# Mutating a nanobody against a DUF1579 domain-containing protein

The target is a DUF1579 domain-containing protein from Myxococcota.

Target sequence: MARLIDIASAPTTPFEPTNHHTRLVALAGLWEGQTTTWLDPNAPAEESRIEMRVESVLGGRFLRIQYASVIIGKPHAGEMLVAYEKDEQRYSLAWIDSFHTGSALMLSTGTRAPSVDGAISVLGSYAAGDQRWGWRTVIHPHPERLVIEAVNIAPDGTEYPALKTQLARV

Starting nanobody, numbered sequentially along the chain: EVKLVESGGGLVQPGGSLRLSCAASGSIAPLSDTGWYRQTPGKQRDLVADISSDGSTYYGDSVKGRFTISRDNTKNTVYLQMNSLKPEDTAVYYCYGHYGSKFYYWGQGTQVTVSS

Structure prediction before any mutation:
Amino acid sequence: MARLIDIASAPTTPFEPTNHHTRLVALAGLWEGQTTTWLDPNAPAEESRIEMRVESVLGGRFLRIQYASVIIGKPHAGEMLVAYEKDEQRYSLAWIDSFHTGSALMLSTGTRAPSVDGAISVLGSYAAGDQRWGWRTVIHPHPERLVIEAVNIAPDGTEYPALKTQLARV
Amino acid sequence: EVKLVESGGGLVQPGGSLRLSCAASGSIAPLSDTGWYRQTPGKQRDLVADISSDGSTYYGDSVKGRFTISRDNTKNTVYLQMNSLKPEDTAVYYCYGHYGSKFYYWGQGTQVTVSS
Repeated sequence: MARLIDIASAPTTPFEPTNHHTRLVALAGLWEGQTTTWLDPNAPAEESRIEMRVESVLGGRFLRIQYASVIIGKPHAGEMLVAYEKDEQRYSLAWIDSFHTGSALMLSTGTRAPSVDGAISVLGSYAAGDQRWGWRTVIHPHPERLVIEAVNIAPDGTEYPALKTQLARV
Repeated sequence: EVKLVESGGGLVQPGGSLRLSCAASGSIAPLSDTGWYRQTPGKQRDLVADISSDGSTYYGDSVKGRFTISRDNTKNTVYLQMNSLKPEDTAVYYCYGHYGSKFYYWGQGTQVTVSS
């Protein structure tokens, strides 16, 4: 019988993790919590419940984050793939989301980060008409409480809170 | 500065129809996602209908089969045809949309009252 391929358990060649990979793997598990969404800088934020599945994949090379929630009364889902790039000594994150990115894939990268202290901060961008906006994602890893934030950055550099997701283990 | 202006609200008897319009002023780009929500005093907003730039539609369960959303990208205008209206459809109807940034814009609302 042919098996379905699951990259969380598929055999790969050995991978020698750094401390950065180890702290990402420590986040694996099931999470639930709340997302605060600022869709309008001049209006109150929206609150929604979120469920999140976090998996170590490809022998611990990446962290896969899958989630489902509701925004503006519509169900939505998304996925983030988080990396620590050994040769560049930096984090990167690929993001897809049925509401926030639509049909786009957003790639965000961090600055050089040789130590495992502090938050994971990565910067991406997106086209908005003929302008380009920034989008910063900040992950605050903690074994019992995971916080993921996003900041929307106007072309002139003005920063607006966009998302804050606060999670506890299921 | 982008503003959304709703029109077409009013008083109607149960079983009646209304057509709402929402025009974007100051916008030079087509709306990406646009739609309508409604609010009854003391309650959270309730999604009525949404239409994406490719024409895909989404309706709230309470209005499926009775309401139809459409858009005219050349006029940056979205329409809501509301048929078979019920007293529970009484609310302020707000249009919303966005223009590529991840921020949304809301109109000031138009009152729909369904009463005998």

All structures and effects on binding described here come from computation, and none has been measured in an experiment.

## 1. S101D+K102G+F103E

After S101D+K102G+F103E, the binder is predicted to hold the target more loosely than the starting design does. Originally, these CDR3 residues meet a largely aromatic surface: S101 lies against target W133, K102 against target H100, Y126 and W135, and F103 against target P41, W133, N152 and Y160. The mutant cannot be placed reliably, but two acids and a glycine plausibly cover those rings poorly.

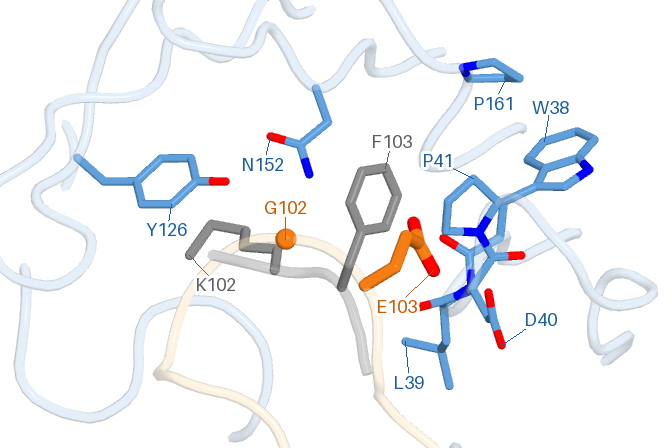
K102G and F103E laid onto the earlier pose near target W38, P41 and Y126, with old side chains gray, new ones orange and target residues blue. Only one of the repeated predictions is pictured each time, with dashes for its possible hydrogen bonds; the description keeps to bonds found in a majority of the models.

## 2. D50Q+Y96Q+K102R

Were the binder to take on D50Q+Y96Q+K102R, the expected result would be a loss of binding. Binder D50, in CDR2, gives up the charge behind its salt bridge to target K74, and binder Y96 loses the ring that rests on target I72. K102R keeps its positive charge. With no dependable model of this complex, the new contacts are unknown, and no single mutation can be blamed.

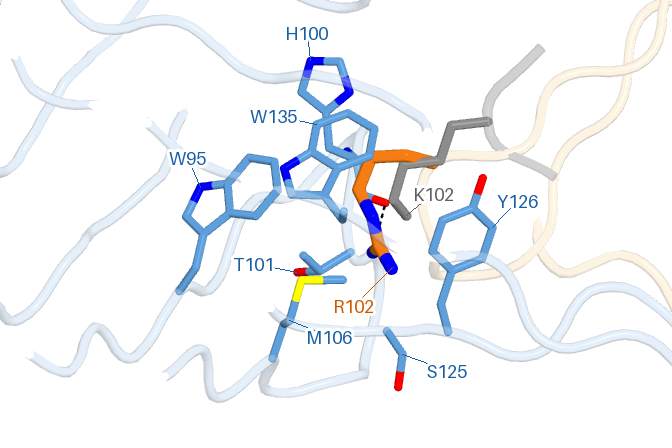
K102R among target W95, H100, Y126 and W135.

## 3. G100D+S101N+Y104P

Predicted affinity after G100D+S101N+Y104P stands below that of the starting design. Binder G100 only grazes the target and S101 touches target W133, while Y104 contacts target L39 and F99 and shares a backbone hydrogen bond with L39. Proline has neither an aromatic ring nor a backbone NH, so it may disrupt that arrangement, although the mutant's pose is uncertain and the other mutations may contribute.

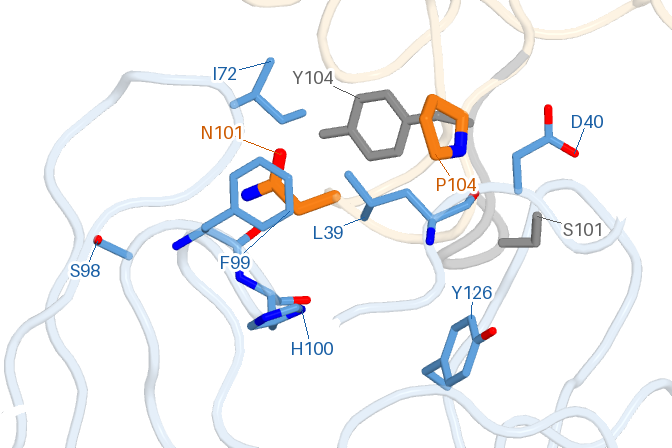
S101N and Y104P laid onto the earlier pose near target L39, F99 and Y126.

## 4. K102V

Let's talk about K102V. It leaves predicted binding about the same. Like the lysine, valine contacts target H100, Y126 and W135, and it adds W95. The pose shifts, however, and binder S101 loses target W133 while binder F103 loses target P41 and Y160. The lysine's charge appears dispensable, but the starting design remains the best so far.

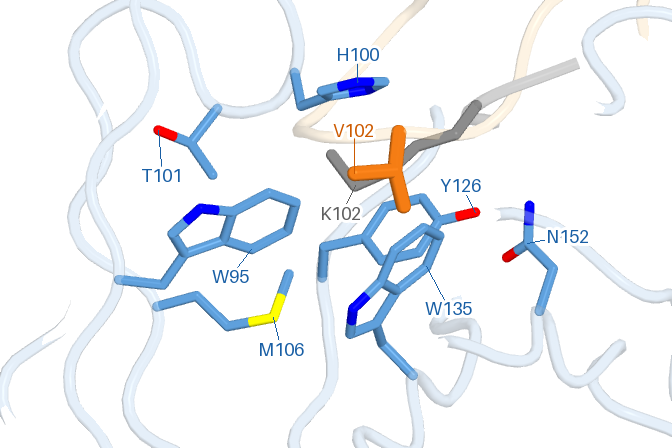
K102V beside target W95, H100, Y126 and W135.

## 5. Y104F

After Y104F, the modelled binder grips the target more tightly than the starting design does. This CDR3 residue keeps its backbone hydrogen bond to target L39 and its contacts with L39 and F99, and now reaches target I72. All three are hydrophobic, which probably favors a ring without a hydroxyl.

Elsewhere, binder D33 gains a salt bridge to target K74, and binder A29 and H98 meet target G129 and F99 respectively, though binder S101 and K102 lose some contacts. Y104F is carried forward.

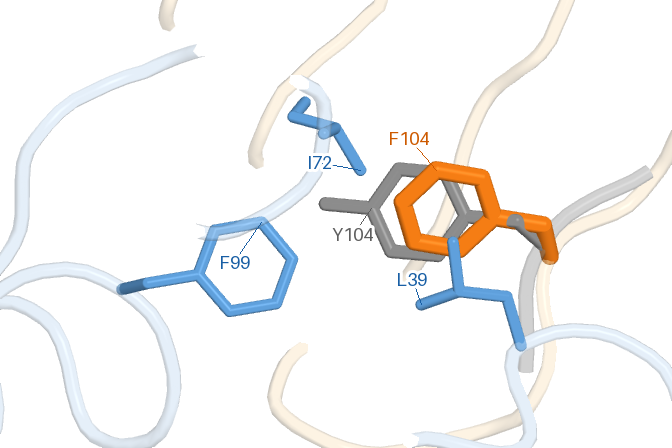
Y104F with target L39, I72 and F99.

## 6. G100R

Adding G100R is predicted to improve binding over the best design so far. Glycine hardly reaches target H100 and Y126, whereas arginine lies along target H100, T101, G102 and Y126. In the binder's framework, Y37 also gains a hydrogen bond to the backbone of target I72. No salt bridge appears, so the benefit may owe more to arginine's length than to its charge. G100R is kept.

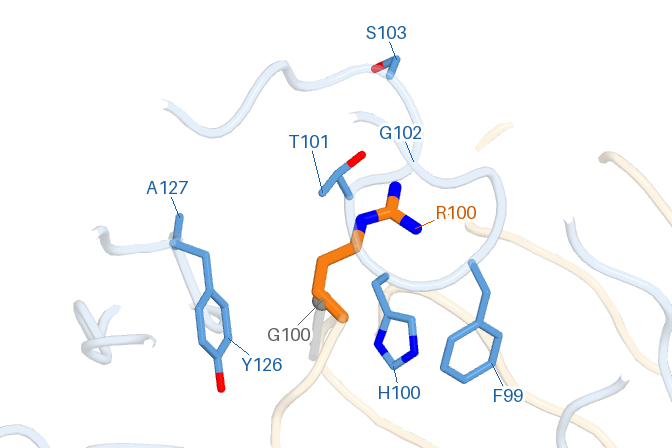
G100R beside target H100, T101, G102 and Y126.

## 7. Y99G

Computed affinity after Y99G falls below that of the best design so far. The CDR3 tyrosine covers target A128 and G129, while glycine makes no lasting contact. The pose shifts and, despite some new contacts, binder R100 leaves target H100 and T101. The ring may both cover this target loop and steady CDR3.

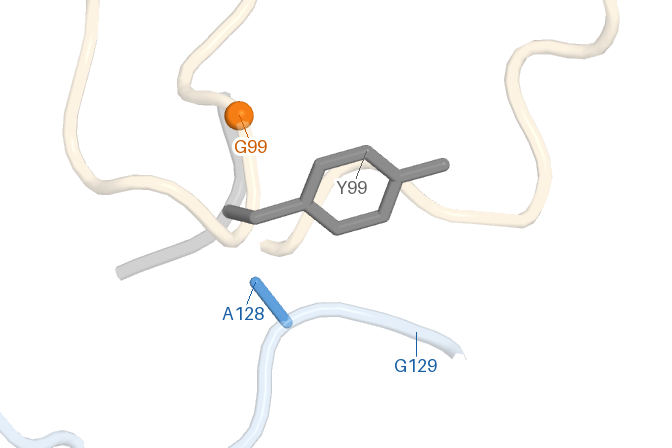
Y99G next to target A128 and G129.

## 8. R100N+K102L+F103N

Consider R100N+K102L+F103N, which hurts predicted binding. Binder N100 retains only target Y126 of the arginine's four partners. In a shifted pose, binder L102 settles among target W95, H100, Y126 and W135, while binder position 103 trades target W38 through P41 and Y160 for Y126 and W133. The leucine's hydrophobic contacts may not repay the other losses, though the three effects cannot be separated.

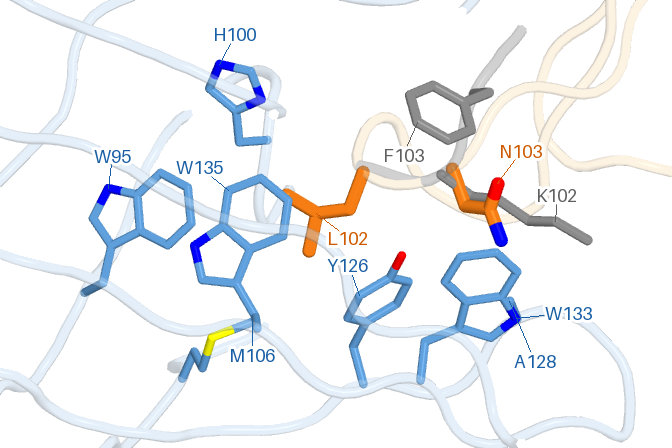
K102L and F103N near target W95, Y126, W133 and W135.

## 9. K102F

After K102F, the binder is expected to hold on far more loosely than the best design so far. In that design, the lysine contacts target Y126, A128 and W133 and makes hydrogen bonds to Q131 and, through its backbone, Y126. Phenylalanine makes neither bond and touches only target Y126 and W135. Binder A29 and Y99 also lose target G129. With these neighbors in CDR3, the rigid ring seems unable to find a good seat.

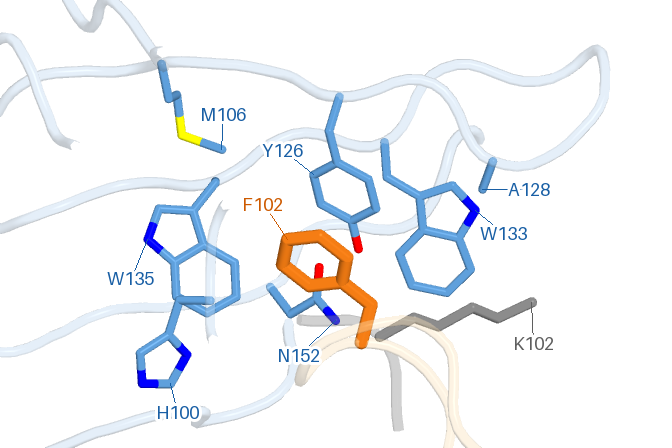
K102F near target Y126, A128, W133 and W135.

## 10. S101M+K102F+F103Q

Were the binder to take on S101M+K102F+F103Q, the predicted result would be an improvement in binding. The pose shifts and CDR3 changes partners. Binder M101 gives up serine's hydrogen bonds to target H100 and N152 and nestles among target W95, H100, M106, Y126 and W135. Binder F102 now reaches target T37, W38, H100, W135, A162 and L163, with a backbone hydrogen bond to N152. Binder Q103 leaves the target's W38 loop to hydrogen-bond with Y126 and touch A128 and W133.

Since K102F alone is a large setback, context evidently matters. Flexible methionine may fill the aromatic pocket and steer phenylalanine into the adjoining site, but no mutation can claim the gain alone. All three are carried forward, even though binder R100 loses target H100 and T101.

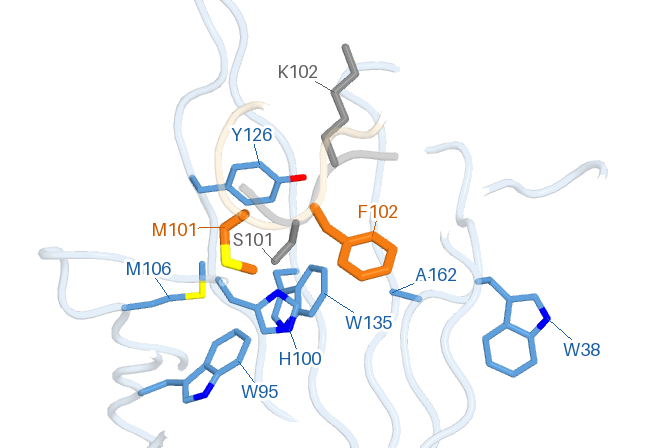
K102F and S101M among target W38, W95, H100, M106, Y126, W135 and A162.

## 11. D33L

Predicted affinity after D33L stands about level with that of the best design so far. This CDR1 position loses its salt bridge to target K74, and leucine merely brushes target I72, K74 and F99. The bridge may be expendable because binder D50 pairs with the same lysine. The mutation is not kept.

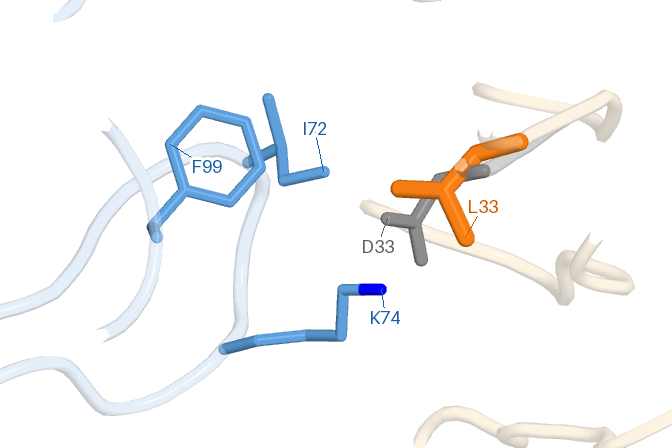
D33L near target I72, K74 and F99.

## 12. D50Y+Y99K+F102Y

Let's turn to D50Y+Y99K+F102Y. It badly hurts computed binding. Binder Y50 still touches target K74 but cannot form a salt bridge, and binder Y58 loses target K74 and P75. Binder K99 abandons target A128 and G129. Binder Y102 stays in roughly the same site, adding hydrogen bonds to the backbone of target W38 and A162. The losses on two separate patches could explain the drop, and the added hydroxyl may have its own cost.

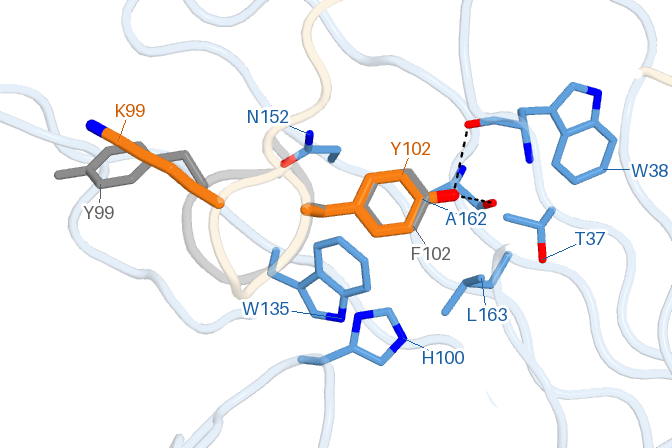
F102Y and Y99K, shown with target T37, W38, W135 and A162.

## 13. F104L

With F104L, the binder's predicted hold is far looser than that of the best design so far. Phenylalanine spans target L39, I72 and F99, while leucine reaches only L39, with which it makes a backbone hydrogen bond. Binder R45 also loses its salt bridge to target D40, and binder F102 loses target W38 and N152. Hydrophobicity alone seems insufficient here without the ring's reach.

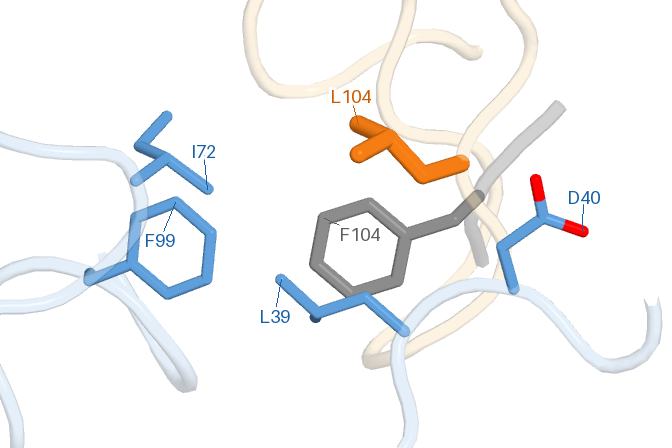
F104L with target L39, D40, I72 and F99.

## 14. F102L

Were the binder to adopt F102L, we would expect essentially no change in binding. Leucine retains target T37, H100, A162 and L163, though it gives up W38, W135 and the hydrogen bond to N152. Unlike binder position 104, this one apparently manages with a smaller hydrophobic side chain. The best design so far keeps F102.

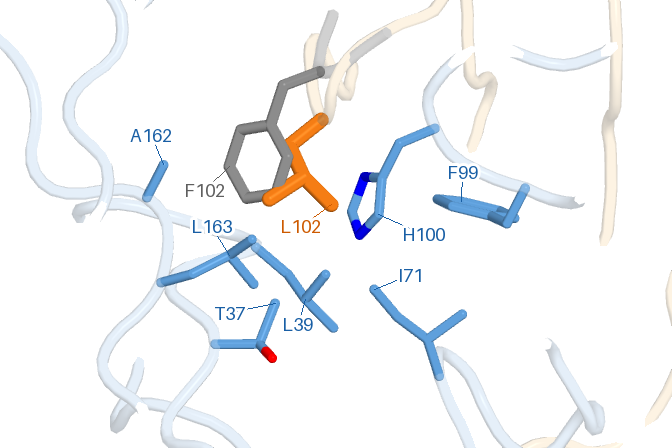
F102L among target T37, H100, A162 and L163.

## 15. H98Y

Modelled affinity after H98Y stands below that of the best design so far. Both rings rest on target F99, so the local contacts do not explain the loss. The larger side chain may nudge the rest of CDR3: the backbone hydrogen bond to target N152 passes from binder F102 to M101, F102 loses target W38, and binder Q103 loses target A128.

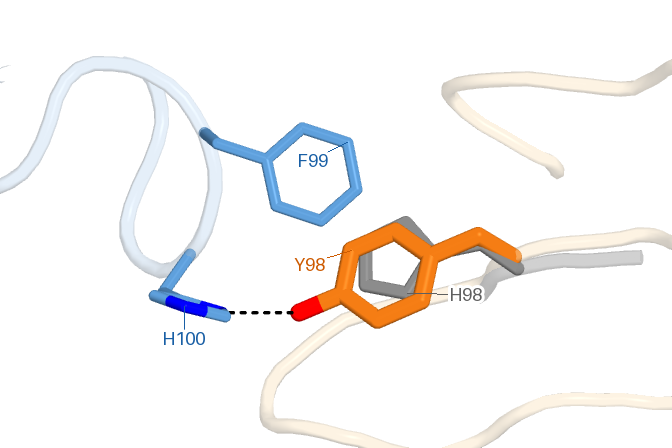
H98Y beside target F99 and H100.

## 16. Y58D

Let's look at Y58D. It makes little difference to predicted binding. The CDR2 tyrosine lies against target K74 and P75, whereas aspartate only skims G73 and K74. New contacts from binder D33 to target I72 and K74, and from binder R45 to target A43, may offset the losses. Y58 stays.

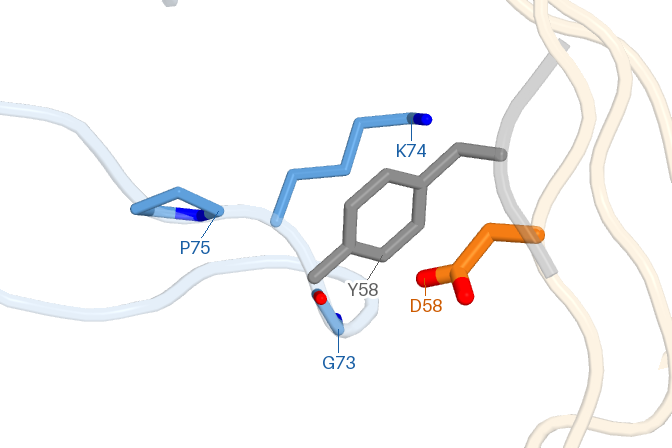
Y58D near target G73, K74 and P75.

## 17. D33Q+Y58E+F102Y

After D33Q+Y58E+F102Y, the binder is predicted to hold the target much more loosely than the best design so far does. Binder Q33 and E58 scarcely reach target K74, giving up a salt bridge and a ring contact. Binder Y102 again hydrogen-bonds to the backbone of target W38 and A162.

Other single mutations at binder positions 33 and 58 are tolerated, which casts suspicion on burying the tyrosine's hydroxyl. However, both mutants containing F102Y also disturb contacts with target K74, so the cause remains open.

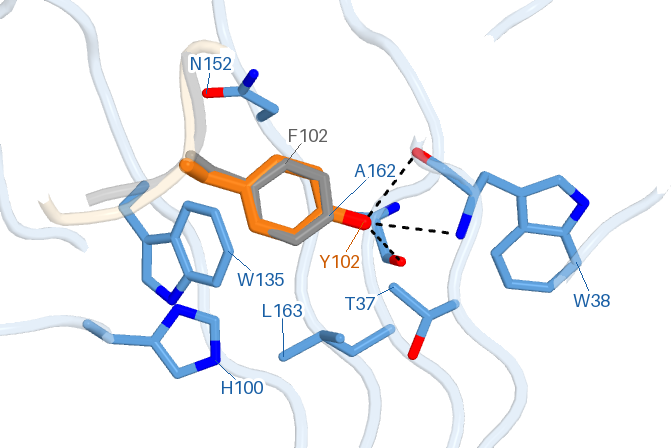
F102Y among target T37, W38, H100, W135, A162 and L163.

## The resulting design

The best design overall is mutant 10, which carries G100R+S101M+K102F+F103Q+Y104F. It is predicted to bind far better than the starting nanobody, with moderate confidence in the modelled interface.

Final sequence: EVKLVESGGGLVQPGGSLRLSCAASGSIAPLSDTGWYRQTPGKQRDLVADISSDGSTYYGDSVKGRFTISRDNTKNTVYLQMNSLKPEDTAVYYCYGHYRMFQFYWGQGTQVTVSS

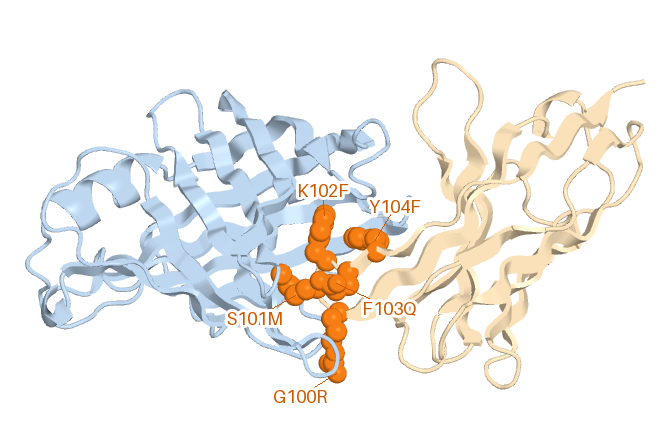
The final complex, with the target pale blue, the binder pale orange and the side chains that differ from the start as orange spheres.

## What this target wants from a binder

The predictions favor an interface carried by CDR3. The clearest preference is for phenylalanine at binder position 104, bridging target L39, I72 and F99. They also favor a combination of methionine at 101 in the target's pocket around W95, Y126 and W135, phenylalanine or leucine at 102 near target A162 and L163, and glutamine at 103 bonding to target Y126. Binder H98 and Y99 are worth retaining. Arginine at 100 beats glycine when introduced, though its role after the pose shifts is less certain.

Outside CDR3, the favored designs keep an acid, binder D50, against target K74, although its contribution is never isolated. Binder Y37, R45, L47 and W106 add framework contacts with the target loops around D40 and I72, while binder positions 33 and 58 each tolerate the single mutation tried.

The predictions argue against shrinking binder F104 to leucine, removing the ring of Y99 or enlarging H98 to tyrosine. Combinations that put acids into CDR3, or that pair tyrosine at 102 with fewer contacts to target K74, also fare poorly. Binder positions 101 to 103 are best chosen together, since the same side chain can sit very differently when its neighbors change.